The starting design is a 91-residue minibinder directed at a SpoU-type tRNA/rRNA methyltransferase domain protein from Thermoproteota. The structures and outcomes here all come from computation, and no affinity has been measured.

Target sequence: MNLSVIFYHPKNPQNLHDVAALAASLRARLYVVPRPGVDYKLEMLQGRLRSRLVMVGSLAEAVDRIGDANYIVLETYGNKYLHEVKMEGDSIVLVIGAEDYGIPPSLLEALKRPVTVAKIPTAVQGMSYNVAASLAMALYEVYRRLRAGSP

Starting binder sequence: SIFYALPGEAGKYARDFLQLVQAQEILIALMKADLSRGYKDLLMAHMDIVETYYKKVMATAPADVRKAAKKMFKKIKKASDALEKELDAAN

The two are predicted to dock like this:
């Protein structure tokens, strides 16, 4: 079973570095669609994390490279909670968006592959999403389900 | 956020402090889960994130904020270390 993460237009270099560490903790490949004009300070990132990171020109390019997979977009405008989403198949892709503007729905509609848009229930009321925190919860949910499905 | 309405140094540490609080709350949620050894690496990666924001707060915040952050961090670090030992021993 393959696990990948797509980070669309990171704003804060620290968030990208945190996401890279989280993805690596479950051996997930990290695809980054860089935001124009942002220096991600990749020289500060550990080599083992940097080597798992793939820069791509667009969300569509990331999807084309990964191919057939269960694409789950983590966004507040999703109408399903992540724990309600079916995670079937040999490949799962978690998609997270820009800290400030997320992923525009029109960009998702333009993709040649279906995606599921899911939201993460906040266990703590009043908590705004930090992208790394959201990803940590999503990675936990994916791993928990894989463990539960494998006796 | 209201922290960006404040000039100078307060705006700077307020964002890092908010990130530290969020990271700690998520780590607490992860530690409450029925974790197996397979989750240990995720838990430890998230503890490193907590420590990153802790260091940022300690570098920029005034003394009373640093004292509060240190107290919180020591508690969660101790809990995280104890859980790590428990997970390692269960190997």
């Amino acid at each position: 079973m393959n696990l990948s993460v797509i980070f669309y237009h990171p704003k804060n270099p620290q968030n990208l570095h945190d996401v890279a560490a989280l993805a690596a903790s479950l051996r997930a490949r990290l695809y980054v669609v860089p935001r124009p004009g942002v220096d991600y300070k990749l020289e500060m990132l550990q080599g083992r994390l940097r080597s798992r990171l793939v820069m791509v020109g667009s969300l569509a390019e990331a999807v084309d490279r990964i191919g057939d997979a269960n694409y789950i977009v983590l966004e507040t405008y999703g109408n399903k909670y992540l724990h309600e989403v079916k995670m079937e198949g040999d490949s799962i892709v978690l998609v997270i968006g820009a800290e400030d503007y997320g992923i525009p729905p029109s960009l998702l509609e333009a993709l040649k592959r279906p995606v599921t848009v899911a939201k993460i229930p906040t266990a703590v009321q009043g908590m705004s999403y930090n992208v790394a925190a959201s990803l940590a919860m999503a990675l936990y949910e994916v791993y928990r389900r894989l463990r539960a499905g494998s006796p | 956020s209201i922290f960006y309405a404040l000039p100078g140094e307060a705006g700077k540490y307020a964002r890092d402090f908010l990130q530290l609080v969020q990271a700690q709350e998520i780590l607490i949620a992860l530690m409450k889960a029925d974790l197996s050894r397979g989750y240990k690496d995720l838990l430890m990666a998230h503890m490193d994130i907590v420590e990153t924001y802790y260091k940022k707060v300690m570098a920029t915040a005034p003394a009373d904020v640093r004292k509060a952050a240190k107290k919180m961090f020591k508690k969660i670090k101790k809990a995280s270390d104890a859980l790590e030992k428990e997970l390692d021993a269960a190997n």

The binder lays two helices across a mostly helical patch of the target. On helix 1, Gln19 and Gln22 hydrogen-bond to target Asn130 and the Ser128 backbone, respectively, while Ile26, Leu30 and Ala33 cover target Ala133, Met137 and Tyr140. Asp34 and Ser36, in the connecting loop, meet target Arg147. Helix 2 runs back from target Tyr143 and Leu139, past Ser25, Leu22 and Asp18, to Asn15 and Gln14.

Mutations are always in the binder, and each variant is compared with its parent, the best design up to that point.

## Variant 1: position 39

The Tyr39 to Ser mutation is predicted to spare affinity for the target. Tyr39, on helix 2, rests against target Tyr140 and Tyr143. Serine loses Tyr140 but stays against Tyr143 and hydrogen-bonds to it through the binder backbone, while the backbone of binder Asp34 gains a hydrogen bond to Tyr140. These bonds may offset the missing ring. The parent keeps Tyr39.

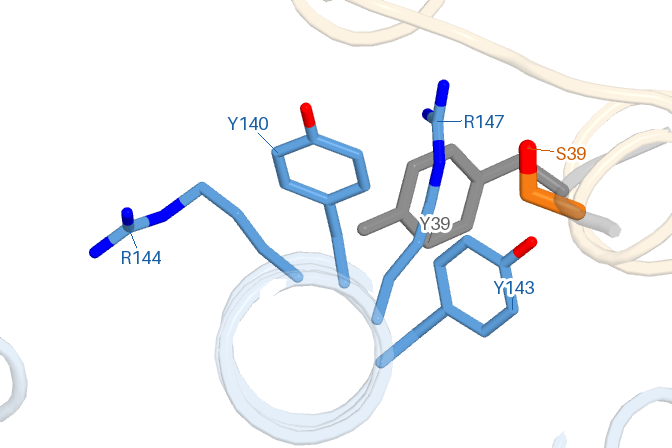
Tyr39 to Ser beside target Tyr140 and Tyr143, with the old side chain in gray, the new one in orange and target residues in blue. Throughout, dashed lines are the polar contacts of just the one model drawn; a bond that most other predictions lack is treated as absent in the text.

## Variant 2: position 42

The Leu42 to Arg variant is predicted to bind the target far better. Leu42, on helix 2, touches target Leu139 and Tyr140, whereas arginine lies along Leu26, Leu139 and Tyr143, presumably using its hydrocarbon stem.

The whole pose also shifts. Binder Asp16 gains a hydrogen bond to target Asn130, and binder Gln19 reaches Tyr129 and the Asn130 backbone. Binder Gln22, Ile26 and Ala33 let go of Ser128, Ala133 and Tyr140, respectively. Arginine forms no salt bridge, so the gain may owe more to this reseating than to charge. This variant becomes the parent.

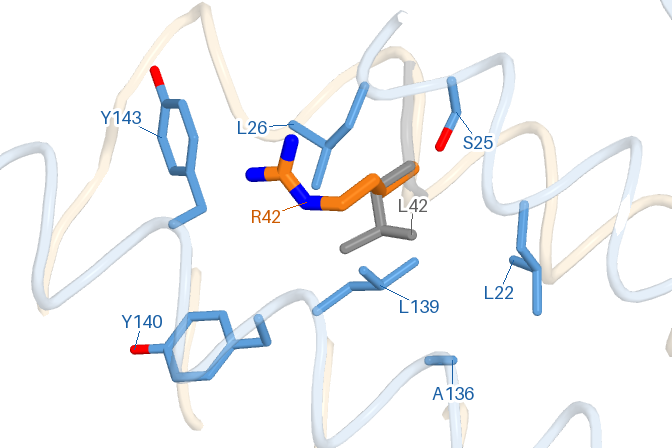
Leu42 to Arg among target Leu26, Leu139, Tyr140 and Tyr143.

## Variant 3: positions 16, 19 and 20

Combining Asp16 to Ala, Gln19 to Tyr and Leu20 to Ile is predicted to be highly unfavorable for binding. The variant cannot be placed reliably on the target. In the parent, these helix 1 residues surround target Asn130: Asp16 and Gln19 hydrogen-bond to it, and Leu20 also covers Ala132 and Ala133. Losing that polar anchoring could explain the result, but the mutations cannot be separated. None is kept.

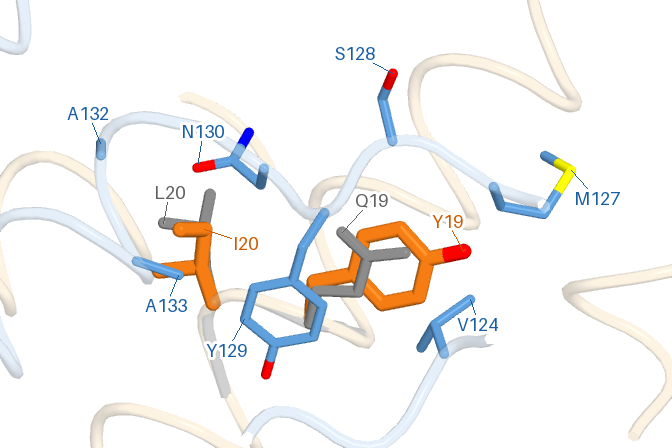
Gln19 to Tyr and Leu20 to Ile, laid onto the parent's pose near target Tyr129, Asn130, Ala132 and Ala133.

## Variant 4: position 36

The Ser36 to Tyr mutation is expected to compromise affinity for the target. Ser36 sits in the loop against target Arg147, and tyrosine extends that contact to Tyr140 and Tyr143. However, Arg147 loses its salt bridge with binder Asp34 and its hydrogen bond with binder Tyr39, and binder Leu20 leaves target Ala132.

The ring seems to disturb the polar network around Arg147, a cost that new hydrogen bonds from binder Leu30 and Asp34 to target Tyr140 do not repay. Ser36 stays.

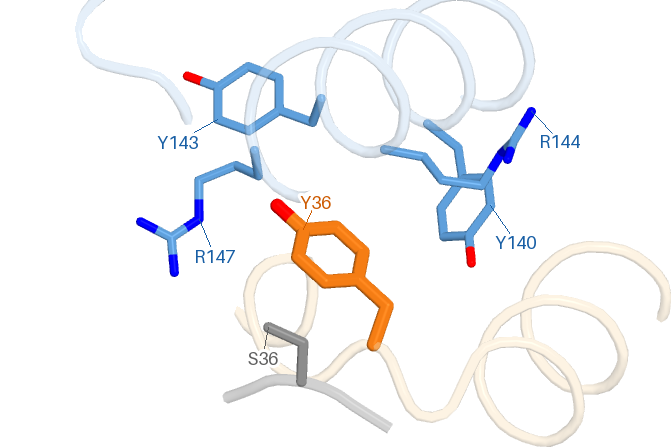
Ser36 to Tyr near target Tyr140, Tyr143 and Arg147, with the old binder laid onto the new pose.

## Variant 5: positions 20, 27 and 42

The variant with Leu20 to Arg, Leu27 to Ile and Arg42 to Glu is predicted to bind much worse. No dependable pose emerges. In the parent, Leu20 covers target Ala132 and Ala133, Leu27 meets Ala136 and Tyr140, and Arg42 lies by Leu26 and Leu139. A new charge at 20 and a shorter, acidic side chain at 42 may suit these nonpolar surfaces poorly, though neither is tested alone. The parent stands.

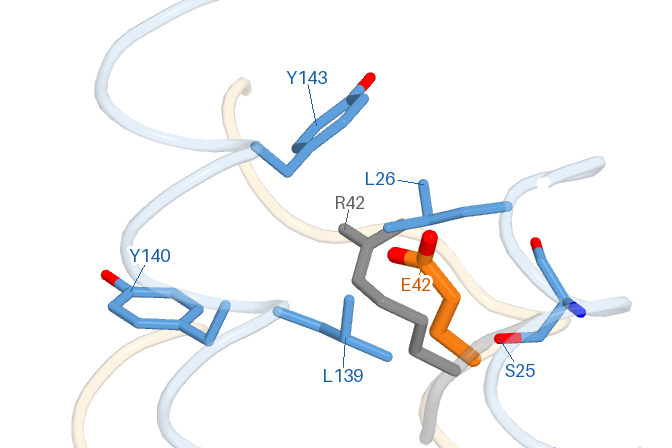
Arg42 to Glu, laid onto the parent's pose near target Leu26, Leu139 and Tyr143.

## Variant 6: position 35

Leu35 to Pro is neutral for predicted binding. Neither residue makes lasting contact with the target, and the loop appears to accommodate proline's restricted backbone. The parent keeps Leu35.

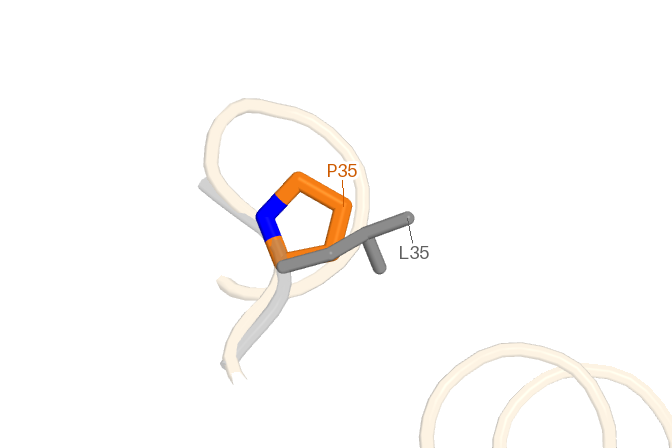
Leu35 to Pro, with no target residue near enough to be drawn.

## Variant 7: positions 16, 20 and 41

Together, Asp16 to Glu, Leu20 to Met and Asp41 to Thr sharply compromise predicted affinity. The variant has no trustworthy placement. In the parent, Asp16 and Leu20 engage target Asn130 and its neighbors, while Asp41 touches target Ser25. Glutamate and methionine preserve the chemistry but reach farther, which might spoil a close fit. The threonine could also contribute. All are dropped.

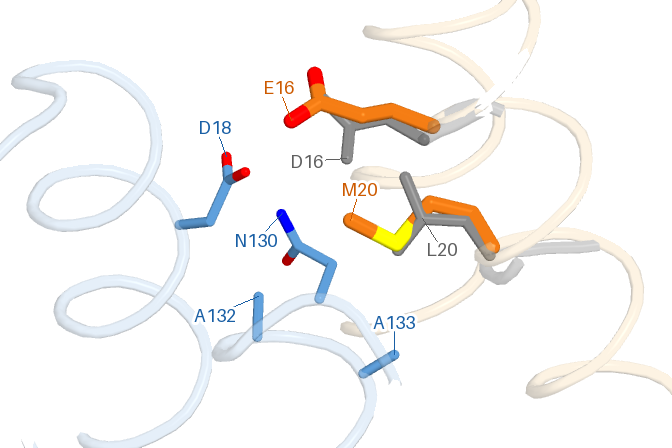
Leu20 to Met and Asp16 to Glu near target Asn130, Ala132 and Ala133.

## Variant 8: positions 16, 23 and 26

The variant with Asp16 to Glu, Ala23 to Val and Ile26 to Lys is modelled as binding far worse. Glu16 touches target Asn130 without aspartate's hydrogen bond. Val23 keeps alanine's contacts with Ala133 and Met137, and Lys26 remains by Met137, now placing a charge near a nonpolar side chain.

Binder Arg42 gains a hydrogen bond to the target Ser25 backbone, but binder Leu20, Leu27 and Asp41 lose Ala132, Ala136 and Ser25, respectively. Extra bulk at 23 may prop helix 1 away from the surface, though its share is unknown. The parent is unchanged.

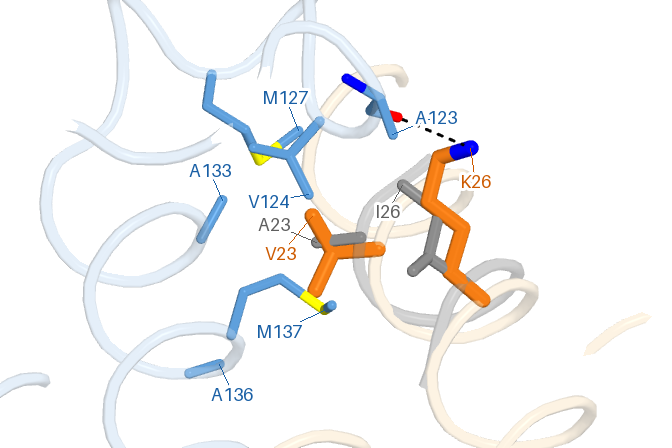
Ala23 to Val and Ile26 to Lys beside target Ala133, Ala136 and Met137.

## Variant 9: positions 20, 22 and 39

The combination of Leu20 to Phe, Gln22 to His and Tyr39 to Met is strongly unfavorable for predicted binding. Phe20 keeps leucine's partners, and His22 trades a glancing contact with target Tyr129 for Met137. Met39 retains Tyr143 but loses Tyr140 and the hydrogen bond to Arg147.

The pose shifts, bringing binder Tyr4 and Arg15 onto target Val124 and Met127, while binder Ala23, Leu27 and Met31 lose Ala133, Ala136 and Tyr140, respectively. Contacts at the edge apparently cannot replace those at the center. Nothing is carried forward.

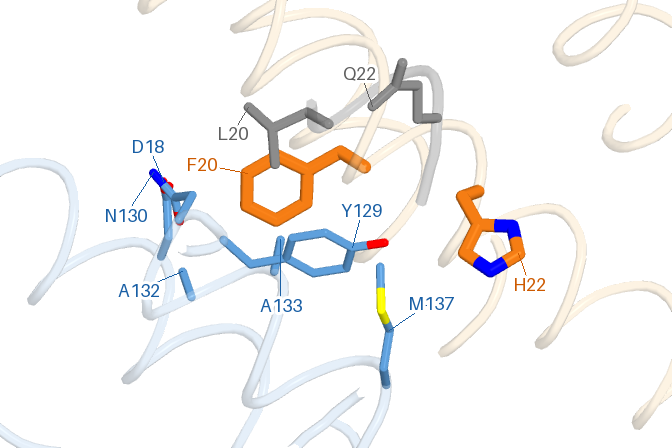
Leu20 to Phe and Gln22 to His near target Tyr129, Asn130, Ala133 and Met137.

## Variant 10: positions 16, 35 and 42

Together, Asp16 to Ser, Leu35 to Pro and Arg42 to Leu boost predicted affinity for the target. Ser16 preserves the hydrogen bond to target Asn130, and Pro35 stays clear of the interface. Leu42 keeps Leu26 and Leu139 and exchanges Tyr143 for Ala136 and Tyr140, a hydrophobic setting that should suit it. Binder Tyr53 loses a hydrogen bond to target Asp18.

Leucine is the starting residue at 42, so arginine is not essential, and the best choice there seems to depend on the rest of the binder. Proline was neutral alone, but no single mutation can be credited. This variant becomes the parent.

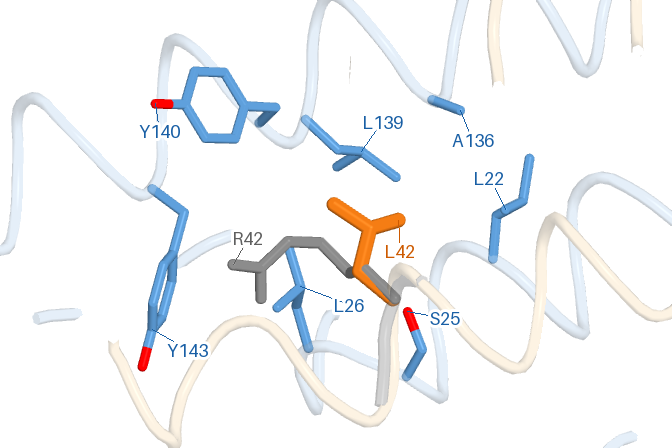
Arg42 to Leu among target Leu26, Ala136, Leu139 and Tyr140.

## Variant 11: positions 16, 31 and 42

The variant with Ser16 to Tyr, Met31 to Leu and Leu42 to Ile is expected to bind the target worse. Tyr16 touches target Asn130 but loses the hydrogen bond, and both Leu31 and Ile42 lose contact with target Tyr140. Binder Tyr39 gains Arg144, while binder Leu20, Ala23 and Leu27 lose Ala132, Met137 and Ala136, respectively. Shape probably matters here as well as hydrophobicity, although the effects are entangled. The parent is retained.

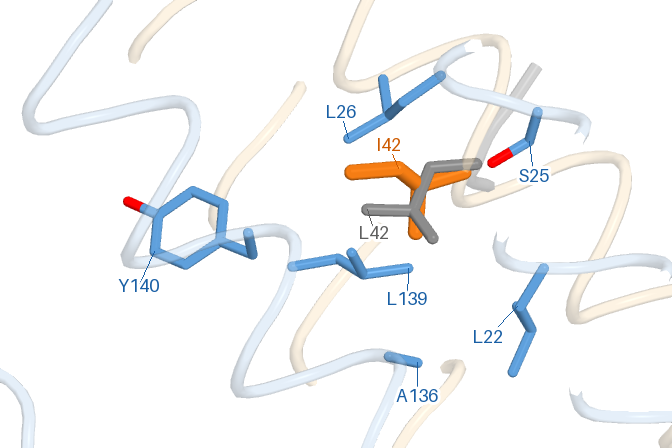
Leu42 to Ile near target Leu26, Ala136, Leu139 and Tyr140.

## Variant 12: positions 23, 27 and 31

Combining Ala23 to Lys, Leu27 to Arg and Met31 to Leu is computed to be very unfavorable for binding. No convincing complex results. In the parent, these helix 1 residues lie along target Ala133, Ala136, Met137 and Tyr140. Long, charged side chains would plausibly crowd this nonpolar stretch and be costly to bury. The variant is set aside.

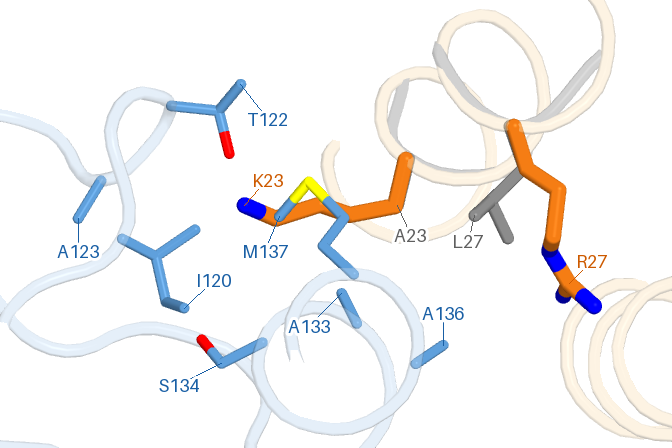
Leu27 to Arg and Ala23 to Lys, laid onto the parent's pose near target Ala133, Ala136 and Met137.

## Variant 13: positions 23, 36 and 42

The Ala23 to Leu, Ser36 to Trp and Leu42 to Tyr mutations severely compromise predicted affinity. Each larger residue reaches more of the target: Leu23 adds Ala136, Trp36 adds Tyr143, and Tyr42 adds Leu22 and a hydrogen bond to the Ala136 backbone. Binder Gln19 also bonds to the Ser128 backbone.

Yet position 36 loses its hydrogen bond to target Arg147, binder Leu20 leaves Asn130 and Ala132, and binder Leu27 leaves Ala136. The combined bulk may keep the helices from seating closely. The parent stays.

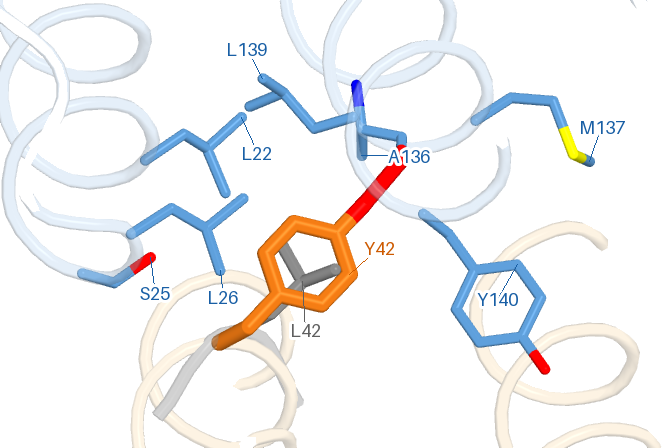
Leu42 to Tyr among target Leu22, Leu26, Ala136, Leu139 and Tyr140.

## Variant 14: position 49

The Ile49 to Val variant is predicted to bind about as well as the parent. Ile49, on helix 2, touches target Asp18, Leu22 and Ala132, while the shorter valine reaches only Asp18. The lost contacts seem to contribute little. Ile49 is kept.

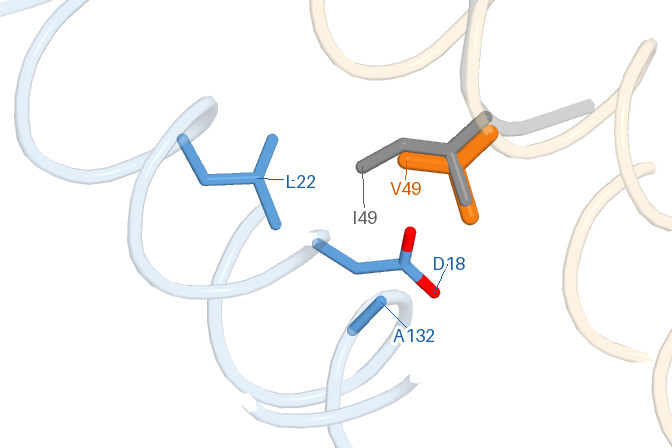
Ile49 to Val beside target Asp18, Leu22 and Ala132.

## Variant 15: positions 19, 30 and 36

The set of Gln19 to Phe, Leu30 to Gln and Ser36 to Pro is unfavorable for predicted binding. Phe19 lies against target Met127, Ser128 and Tyr129, giving up the hydrogen bond to the Asn130 backbone. Gln30 stays on Tyr140 and adds a bond through its own backbone, while Pro36 only grazes Arg147, without serine's hydrogen bond.

Binder Tyr39 gains target Arg144, but binder Leu20 and Leu42 lose Ala132 and Ala136, respectively. Weaker anchoring at both ends of helix 1 is a plausible cause. The parent stands.

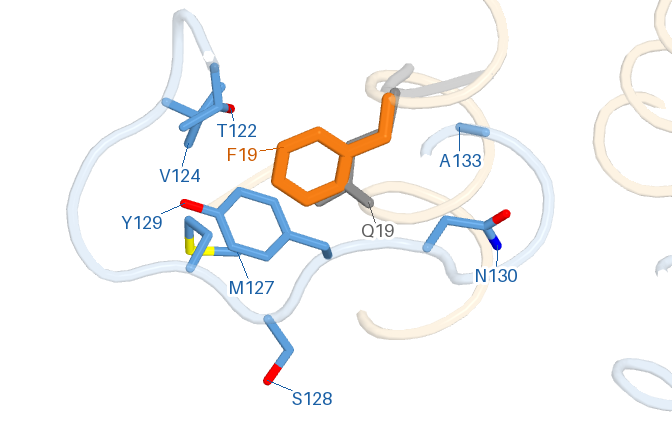
Gln19 to Phe near target Met127, Ser128, Tyr129 and Asn130.

## The final design and what the target wants

Variant 10 is the best overall, with a confidently modelled interface and far better predicted binding than the start. Because position 42 returns to leucine, its only net changes are Asp16 to Ser and Leu35 to Pro.

Final binder sequence: SIFYALPGEAGKYARSFLQLVQAQEILIALMKADPSRGYKDLLMAHMDIVETYYKKVMATAPADVRKAAKKMFKKIKKASDALEKELDAAN

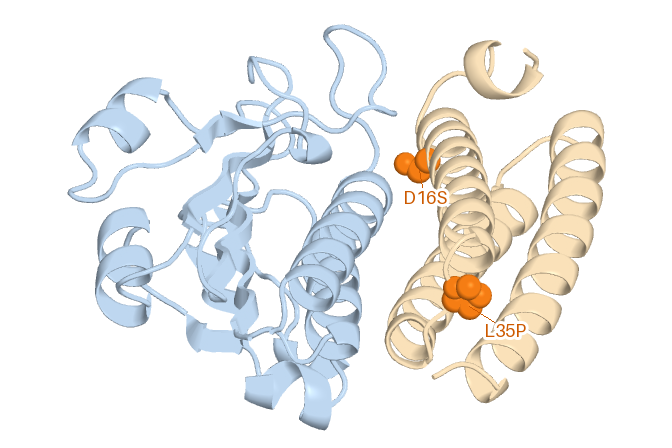
The final complex, with the target in pale blue, the binder in pale orange and side chains that differ from the start as orange spheres.

The predictions favor a close-fitting nonpolar center with polar anchors on either side, though much of the evidence comes from combined mutations. In the center, binder Leu20, Ala23, Ile26, Leu27, Leu30 and Met31 follow the target helix from Ala132 to Tyr140. Every variant that alters Leu20 or enlarges Ala23 fares much worse. Position 42 favors leucine or, depending on context, arginine against target Leu26 and Leu139.

At one end, target Asn130 is best served by a short hydrogen-bonding residue at binder 16 and glutamine at 19. At the other, target Arg147 is held by binder Asp34, a small polar Ser36 and Tyr39. Position 35 tolerates proline and 49 tolerates valine, while serine is neutral at 39 in the starting design.

The predictions argue against new charges on the nonpolar face of helix 1, aromatic bulk at 36, and added contacts that come at the cost of the Asn130 and Arg147 anchors or the close approach to target Ala132 and Ala136.